Client: How does a helical minibinder grip a site made mostly of loops, where aromatic and aliphatic side chains lie among charges and backbone groups that would otherwise face water? My target is an N-acetylmuramoyl-L-alanine amidase from Lysinibacillus.

The target sequence is: MAFKMKYSIGTDYLPKGTSRRSGIKVNKVHFIVLHDVGNDGYNKTTEHRNGTTARGNINYYKNSPNEFASAHTFIDDKEILECIPVITGTPEKAWHVLYNKTVDNQIYGVDANDAAIGVELCYYPEDKARSIKAYQKYIWYCAYLAFYFGLDPLKCFSGHEKLDPGRKADPSNGLKWINKTTEQCIKDIIAEYNECTGKSDSIAQSSPQTAPSSEVIGIATVKVASLNVRTEARFNAPIVKTIRKGQAYKVFEKKNGLYRIGQSQWCSAGEAFVTFKSISHIGVIEILVDSLNVRNAPDFHAPILKTVSKNTELKVFKKENGMYNLGGNHWCSAGEKYVKFIRA

The starting binder, 91 residues long, is: MTKEEIKDAIMPALFNLGEAMQDVLAGKEPPEEAQKELKNFKKALKLSPKAYKIYEPVIDKYVDKDLTKEDVAELYKKLFKSVKKALKANQ

Backbone model:
Amino acid sequence: MAFKMKYSIGTDYLPKGTSRRSGIKVNKVHFIVLHDVGNDGYNKTTEHRNGTTARGNINYYKNSPNEFASAHTFIDDKEILECIPVITGTPEKAWHVLYNKTVDNQIYGVDANDAAIGVELCYYPEDKARSIKAYQKYIWYCAYLAFYFGLDPLKCFSGHEKLDPGRKADPSNGLKWINKTTEQCIKDIIAEYNECTGKSDSIAQSSPQTAPSSEVIGIATVKVASLNVRTEARFNAPIVKTIRKGQAYKVFEKKNGLYRIGQSQWCSAGEAFVTFKSISHIGVIEILVDSLNVRNAPDFHAPILKTVSKNTELKVFKKENGMYNLGGNHWCSAGEKYVKFIRA
Amino acid sequence: MTKEEIKDAIMPALFNLGEAMQDVLAGKEPPEEAQKELKNFKKALKLSPKAYKIYEPVIDKYVDKDLTKEDVAELYKKLFKSVKKALKANQ
Repeated sequence: MAFKMKYSIGTDYLPKGTSRRSGIKVNKVHFIVLHDVGNDGYNKTTEHRNGTTARGNINYYKNSPNEFASAHTFIDDKEILECIPVITGTPEKAWHVLYNKTVDNQIYGVDANDAAIGVELCYYPEDKARSIKAYQKYIWYCAYLAFYFGLDPLKCFSGHEKLDPGRKADPSNGLKWINKTTEQCIKDIIAEYNECTGKSDSIAQSSPQTAPSSEVIGIATVKVASLNVRTEARFNAPIVKTIRKGQAYKVFEKKNGLYRIGQSQWCSAGEAFVTFKSISHIGVIEILVDSLNVRNAPDFHAPILKTVSKNTELKVFKKENGMYNLGGNHWCSAGEKYVKFIRA
Repeated sequence: MTKEEIKDAIMPALFNLGEAMQDVLAGKEPPEEAQKELKNFKKALKLSPKAYKIYEPVIDKYVDKDLTKEDVAELYKKLFKSVKKALKANQ
């Protein structure tokens, strides 16, 4: 119900009926795309990279109205400005992610331009303190969007770089100047959400748990210098300790994007934070077709490594994206036309 | 098809074309990427006789041509002039 209002949200609206602002309404906000301005802002007068401001970026849009690319909100060290209505009016679409060439439909079932709010981080390469002030407003506003639209803060955030890999690098372009990754930014937004709702131990309610499994499902090896271990399978749960790069832990369960590595001990399951190797199978499959492709990733477009023949029985260690993991980097279709699955 | 369904099909193709042309002009992509999206836009225009009448004369010179970067720059200017007029007329 209540949210801690740390910052004012202002407006500097683009002219309606231009390429940058069509005025088409968003039917329902499904998710939030994290952007940065991608402009380090060389200042010829001072000969420094001073970055750009929220109002400066919006003025650029106003002065180039024949281009489509747009976002809803620009955030700098001084202010949060909506240039296309979100909270300050009835939400309208912006043009911030390619159609049909990005993974937004795979993740959210909808196109970002029609269903997501695009939030732009301004940054100051040679002024870390100023960049941190912009970042503090940025994580607050993104957390507020999740609250305002009733979104799950554990699921509703994606960097543009995640949606359009290989083409886009935002928000990492801005975040690098304050030594943050996009994954860390999302964690900071979740923490901000918890603080601002007064429920630091409760973002999304999990179902009541039965007794936890003691069966080992794999090994997680820490990839980062320091990784938080929490009391519950939530990114806002109290931290009980940290674990270090190169340390390996038995994993007993995966839940809410975390691995259970001990009794009331949960760490991030993110690929940026841990390498996971499955060592327990969840079942067995029998191959029903004459030849079934085995691919190097849980993606039906991934390279084929080999084939397996009819009546072959294989252990399955994980199900992901409609595919069974056969061990390591070996994945096959989980389709009932192709395999008969027997739970272990 | 409803007015909203036609708008929903045409605008995605137009946006992707605009982005491809900008990528070409910035030197990030070869002109073939703009040509690919131009063909997608022409296909989408078949859903609206009104939109086809407006945009087909603008794109016809370019859609079946091996585009140069200079062709993309020319098309970009002509196309978005027409887009600006069409958007204002619908407001």

Consultant: It has to cover the greasy surface while finding partners for the polar groups it buries. Every structure and outcome we discuss is computed, with nothing measured. Each mutant is compared with the parent, the best design up to that point.

Client: In helix 1, binder D23 forms a salt bridge with target R167. What does D23N do?

Consultant: Predicted binding is reduced, so D23 stays. N23 only grazes R167, and binder E19 loses its own bridge to that arginine. A new hydrogen bond from binder Q22 to target E67 apparently cannot make up for the missing charge.

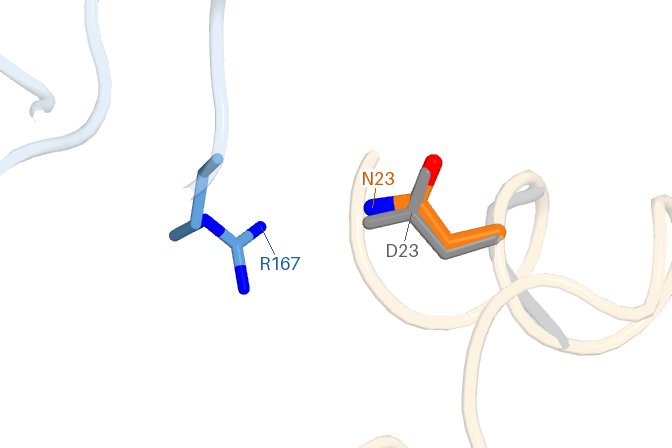
D23N beside target R167, with the old side chain gray, the new one orange and target residues blue. The close-ups each come from a single predicted structure, whose polar contacts are dashed; the text goes by what most predictions agree on, which may be fewer bonds.

Client: Binder P12, also in helix 1, rests against target Y99. What about P12K?

Consultant: That is predicted to stabilize the complex, and the mutant becomes the parent. K12 keeps the Y99 contact and adds a salt bridge to target D114. Removing proline may also favor the helix, and this swap cannot separate the two effects.

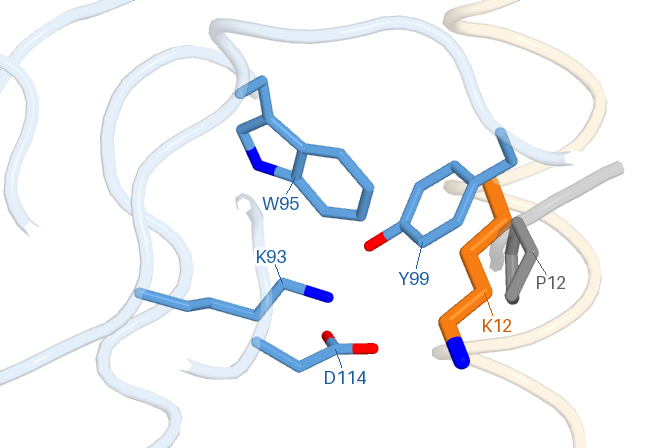
P12K with target K93, W95, Y99 and D114.

Client: Binder E19, in helix 1, touches target L98 and pairs with R167. How does E19Y fare?

Consultant: It ranks far worse, and E19 is retained. Tyrosine still meets L98 but forms no salt bridge, while binder M11 and N16 lose contacts with target F68 and L98, respectively. A neutral ring seems a poor substitute for a carboxylate beside arginine.

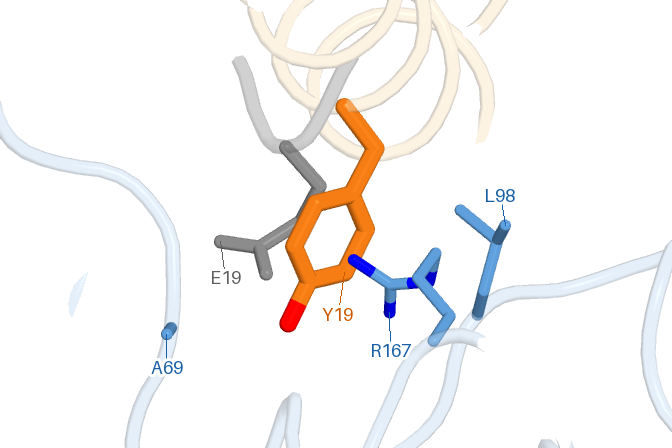
E19Y with target A69, L98 and R167.

Client: Over in helix 4, binder L87 leans on target T18. What happens with L87N?

Consultant: Predicted binding is improved, so N87 is carried forward. It hydrogen bonds to target S19 and N66. These polar loop residues probably suit an amide, which can donate and accept hydrogen bonds as leucine's side chain cannot.

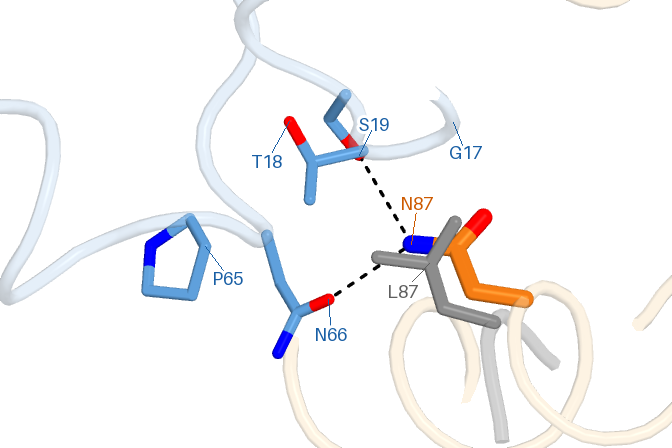
L87N with target G17, T18, S19, P65 and N66.

Client: Binder F15, in helix 1, sits among target F68, A69 and the stretch from W95 to Y99. And F15L?

Consultant: Predicted binding is much weaker, so the parent keeps F15. Leucine reaches only W95, the binder shifts, and its helix 2 residues E33 and E37 lose their salt bridges to target K101. The ring appears to fill a pocket and help position the whole binder.

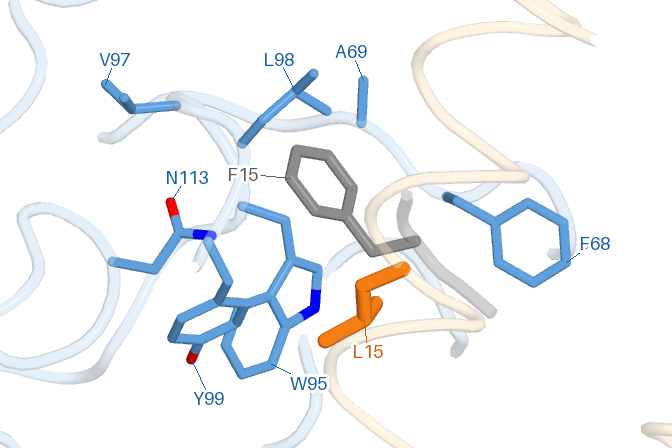
F15L with target F68, A69, W95, V97, L98 and Y99.

Client: In this parent, binder F80 in helix 4 contacts target N66 and E67. What follows from F80G?

Consultant: The mutant ranks better and takes over as parent. Glycine hardly reaches N66, and some contacts elsewhere disappear, but binder E4 now meets target I24, and binder K7 hydrogen bonds to the backbone of target S22. Glycine usually costs helix stability, so perhaps removing the bulky ring lets the binder settle more favorably.

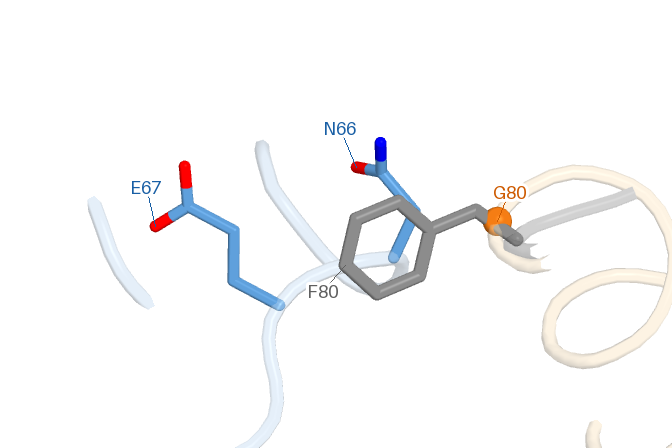
F80G with target N66 and E67.

Client: Back at binder D23, still paired with target R167, what does D23R do?

Consultant: It is predicted to destabilize the complex greatly and is dropped. R23 puts positive charge against R167, and the bridge from binder E19 disappears. Binder E29 picks up a bridge to R167, but repulsion likely outweighs it. Together with D23N, this argues for an acid here.

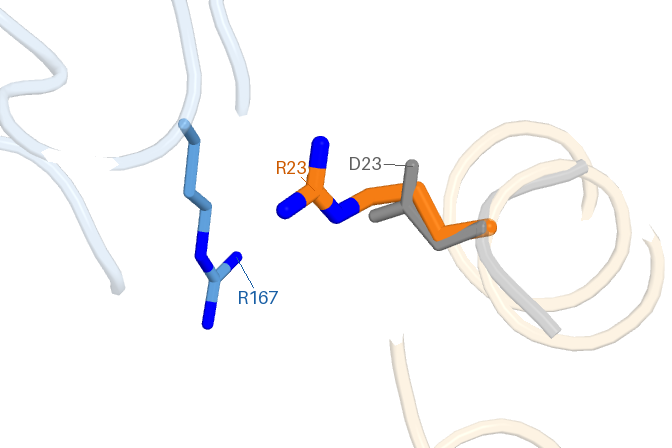
D23R with target R167.

Client: And E19K, where the binder's glutamate lies against target L98 and bridges to R167?

Consultant: That is expected to hurt badly, so E19 remains. Lysine preserves the L98 contact but brings a like charge near R167. Both replacements at position 19 touch L98 and lack the salt bridge, which points to the negative charge as the important feature.

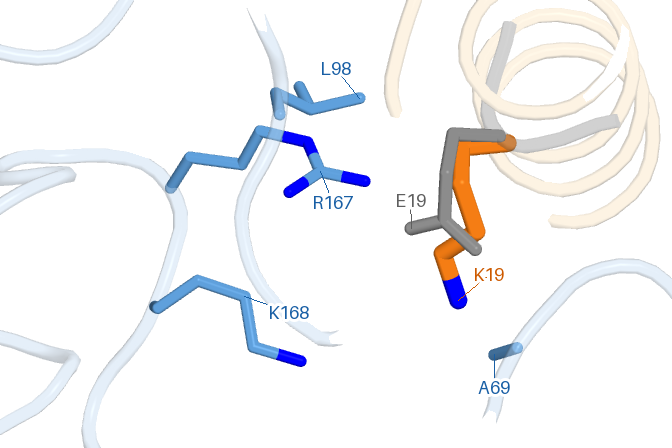
E19K with target A69, L98, R167 and K168.

Client: Binder N87 now touches target T18 and hydrogen bonds to the S19 backbone. How does N87Q compare?

Consultant: Predicted binding is essentially unchanged, and N87 stays. The longer amide keeps the T18 contact without the S19 bond. That particular bond therefore seems dispensable, and the advantage over leucine may lie in polarity more generally.

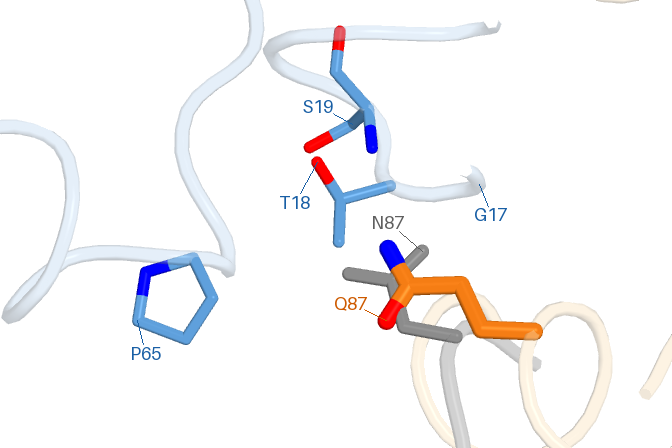
N87Q with target G17, T18, S19 and P65.

Client: Binder G80 makes only glancing contact with target N66. What about G80L?

Consultant: Predicted binding is stronger, and L80 joins the parent. Leucine nestles against target E67 and F68, while binder Y76 gains contact with F68 and binder V83 with N66. The order here is leucine, then glycine, then phenylalanine. Leucine plausibly supplies packing and helix stability without the ring's awkward bulk.

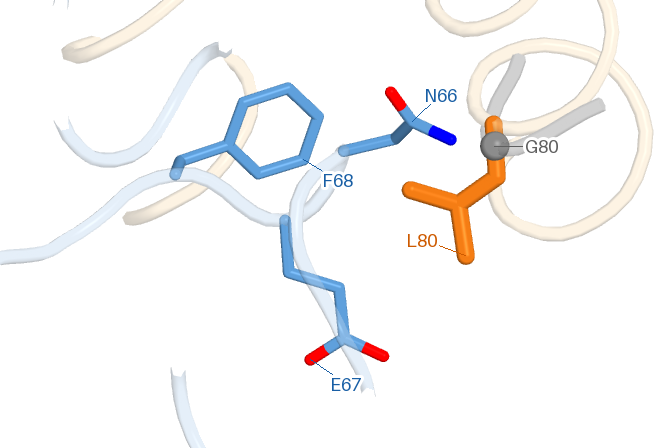
G80L with target N66, E67 and F68.

Client: Binder F15 is surrounded by target F68, A69 and W95 through Y99. What does F15Y change?

Consultant: It ranks about the same, so F15 is kept. Tyrosine holds all those contacts and adds a hydrogen bond to the backbone of target V97. That bond may only repay the cost of taking the hydroxyl out of water.

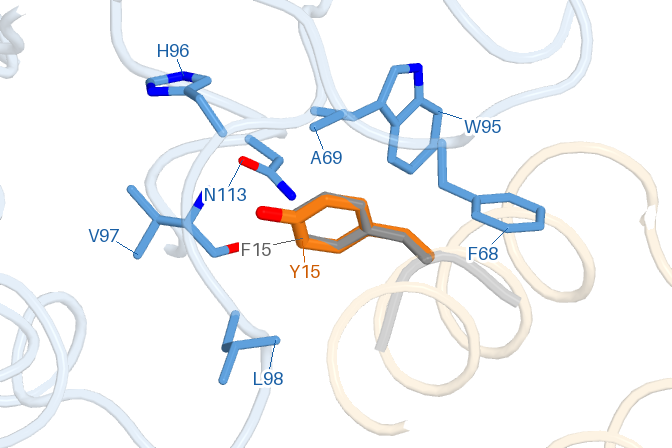
F15Y with target F68, A69, W95, H96, V97 and L98.

Client: Binder K12 lies along target W95 and Y99, bridges to D114 and sits near the positive K93. How does K12I do?

Consultant: Predicted binding holds about level, leaving K12 in place. Isoleucine touches both aromatic residues, with neither the salt bridge nor the like charge near K93. Those changes may cancel, or the benefit of P12K may come mainly from replacing proline.

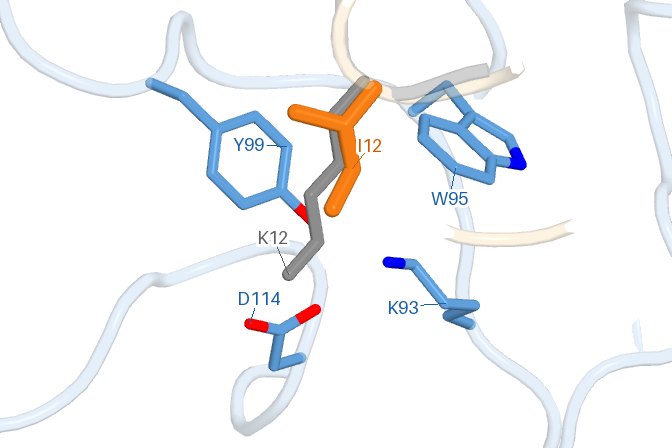
K12I with target K93, W95, Y99 and D114.

Client: Binder N16, in helix 1, contacts target L98 and Y99 and hydrogen bonds to the Y99 backbone. What about N16F?

Consultant: The mutant ranks far worse and is set aside. Phenylalanine touches target Y99 and N100, but the L98 contact and the hydrogen bond are gone, and other contacts along helix 1 rearrange. The ring probably crowds a backbone group that it cannot partner.

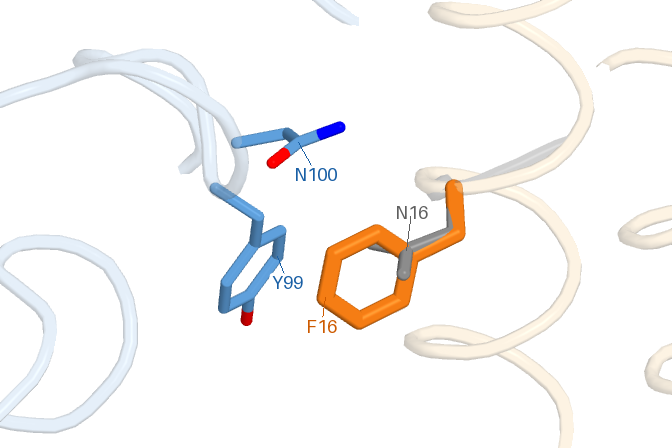
N16F with target Y99 and N100.

Client: Returning to the binder's F15, between target F68, A69 and the W95 to Y99 loop, what happens with F15I?

Consultant: Predicted binding is sharply reduced, and the parent stands. Isoleucine retains only F68 and W95, and binder K7 loses its bond to target S22. As with leucine, a branched hydrophobic side chain seems unable to match the reach of a flat ring.

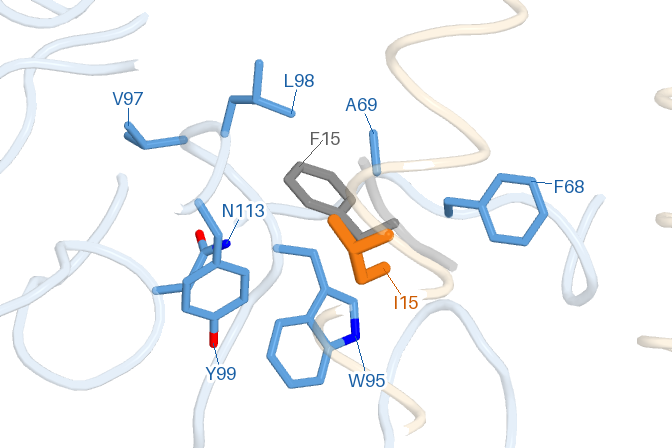
F15I with target F68, A69, W95, V97, L98 and Y99.

Client: And F15W, starting from those same contacts?

Consultant: It is expected to hurt a great deal, so F15 stays again. Tryptophan keeps most of the contacts but loses target Y99. Binder K7 also loses its bond to target S22, and binder K12 its contact with target W95. The contacts alone hardly explain so large a drop, though the bigger ring may push the helix out of place.

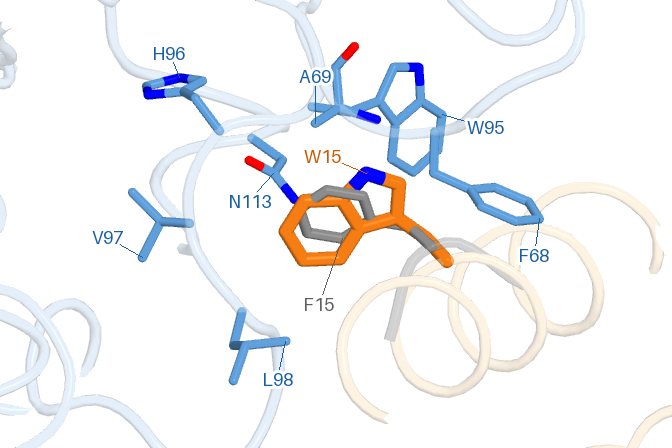
F15W with target F68, A69, W95, H96, V97 and L98.

Client: What does K12R do, given the binder lysine's contacts with target W95 and Y99 and its bridge to D114?

Consultant: Predicted binding is about unchanged, and K12 is retained. Arginine bridges to target D111 as well as D114 and still touches Y99, but it remains near K93 and gives up W95. Binder F15 also loses its Y99 contact. With lysine, isoleucine and arginine ranking alike, salt bridges here seem to bring little net gain.

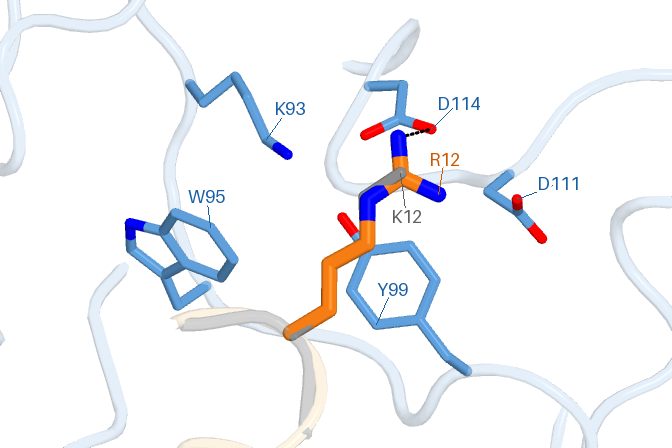
K12R with target K93, W95, Y99, D111 and D114.

Client: Which design ranks best overall?

Consultant: The one carrying P12K+F80L+L87N. It ranks far better than the start, and its interface is predicted with confidence.

Its sequence is: MTKEEIKDAIMKALFNLGEAMQDVLAGKEPPEEAQKELKNFKKALKLSPKAYKIYEPVIDKYVDKDLTKEDVAELYKKLLKSVKKANKANQ

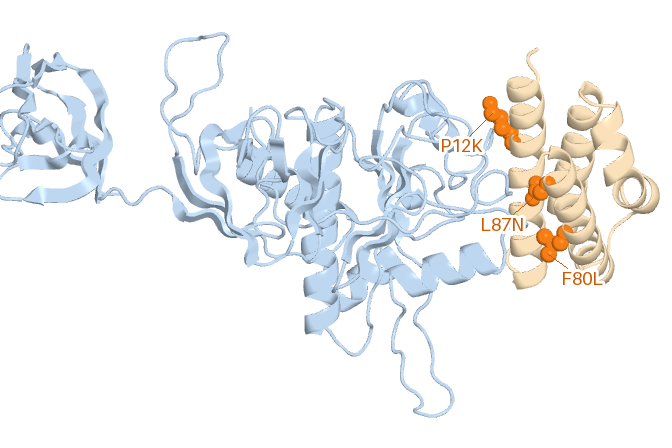
The whole final complex, with the target pale blue, the binder pale orange and the side chains of P12K+F80L+L87N as orange spheres.

Client: So what does this target want from a binder?

Consultant: The predictions favor an interface carried by helix 1. Binder position 15 needs a single aromatic ring, phenylalanine or tyrosine, between target F68 and the W95 to Y99 loop. Asparagine suits position 16, where it bonds to the target's Y99 backbone, and acids at 19 and 23 pair with target R167. Position 12 accepts lysine, arginine or isoleucine against target Y99.

On helix 4, the predictions favor leucine at 80, beside target E67 and F68, and an amide at 87, near target T18 and N66. Binder E33 and E37 also pair with target K101, though no swap tests them.

The things to avoid are leucine, isoleucine or tryptophan at 15, a bulky ring at 16, and neutral or positive replacements for the acids facing R167. Proline at 12, phenylalanine or glycine at 80 and leucine at 87 are also predicted to be poorer choices.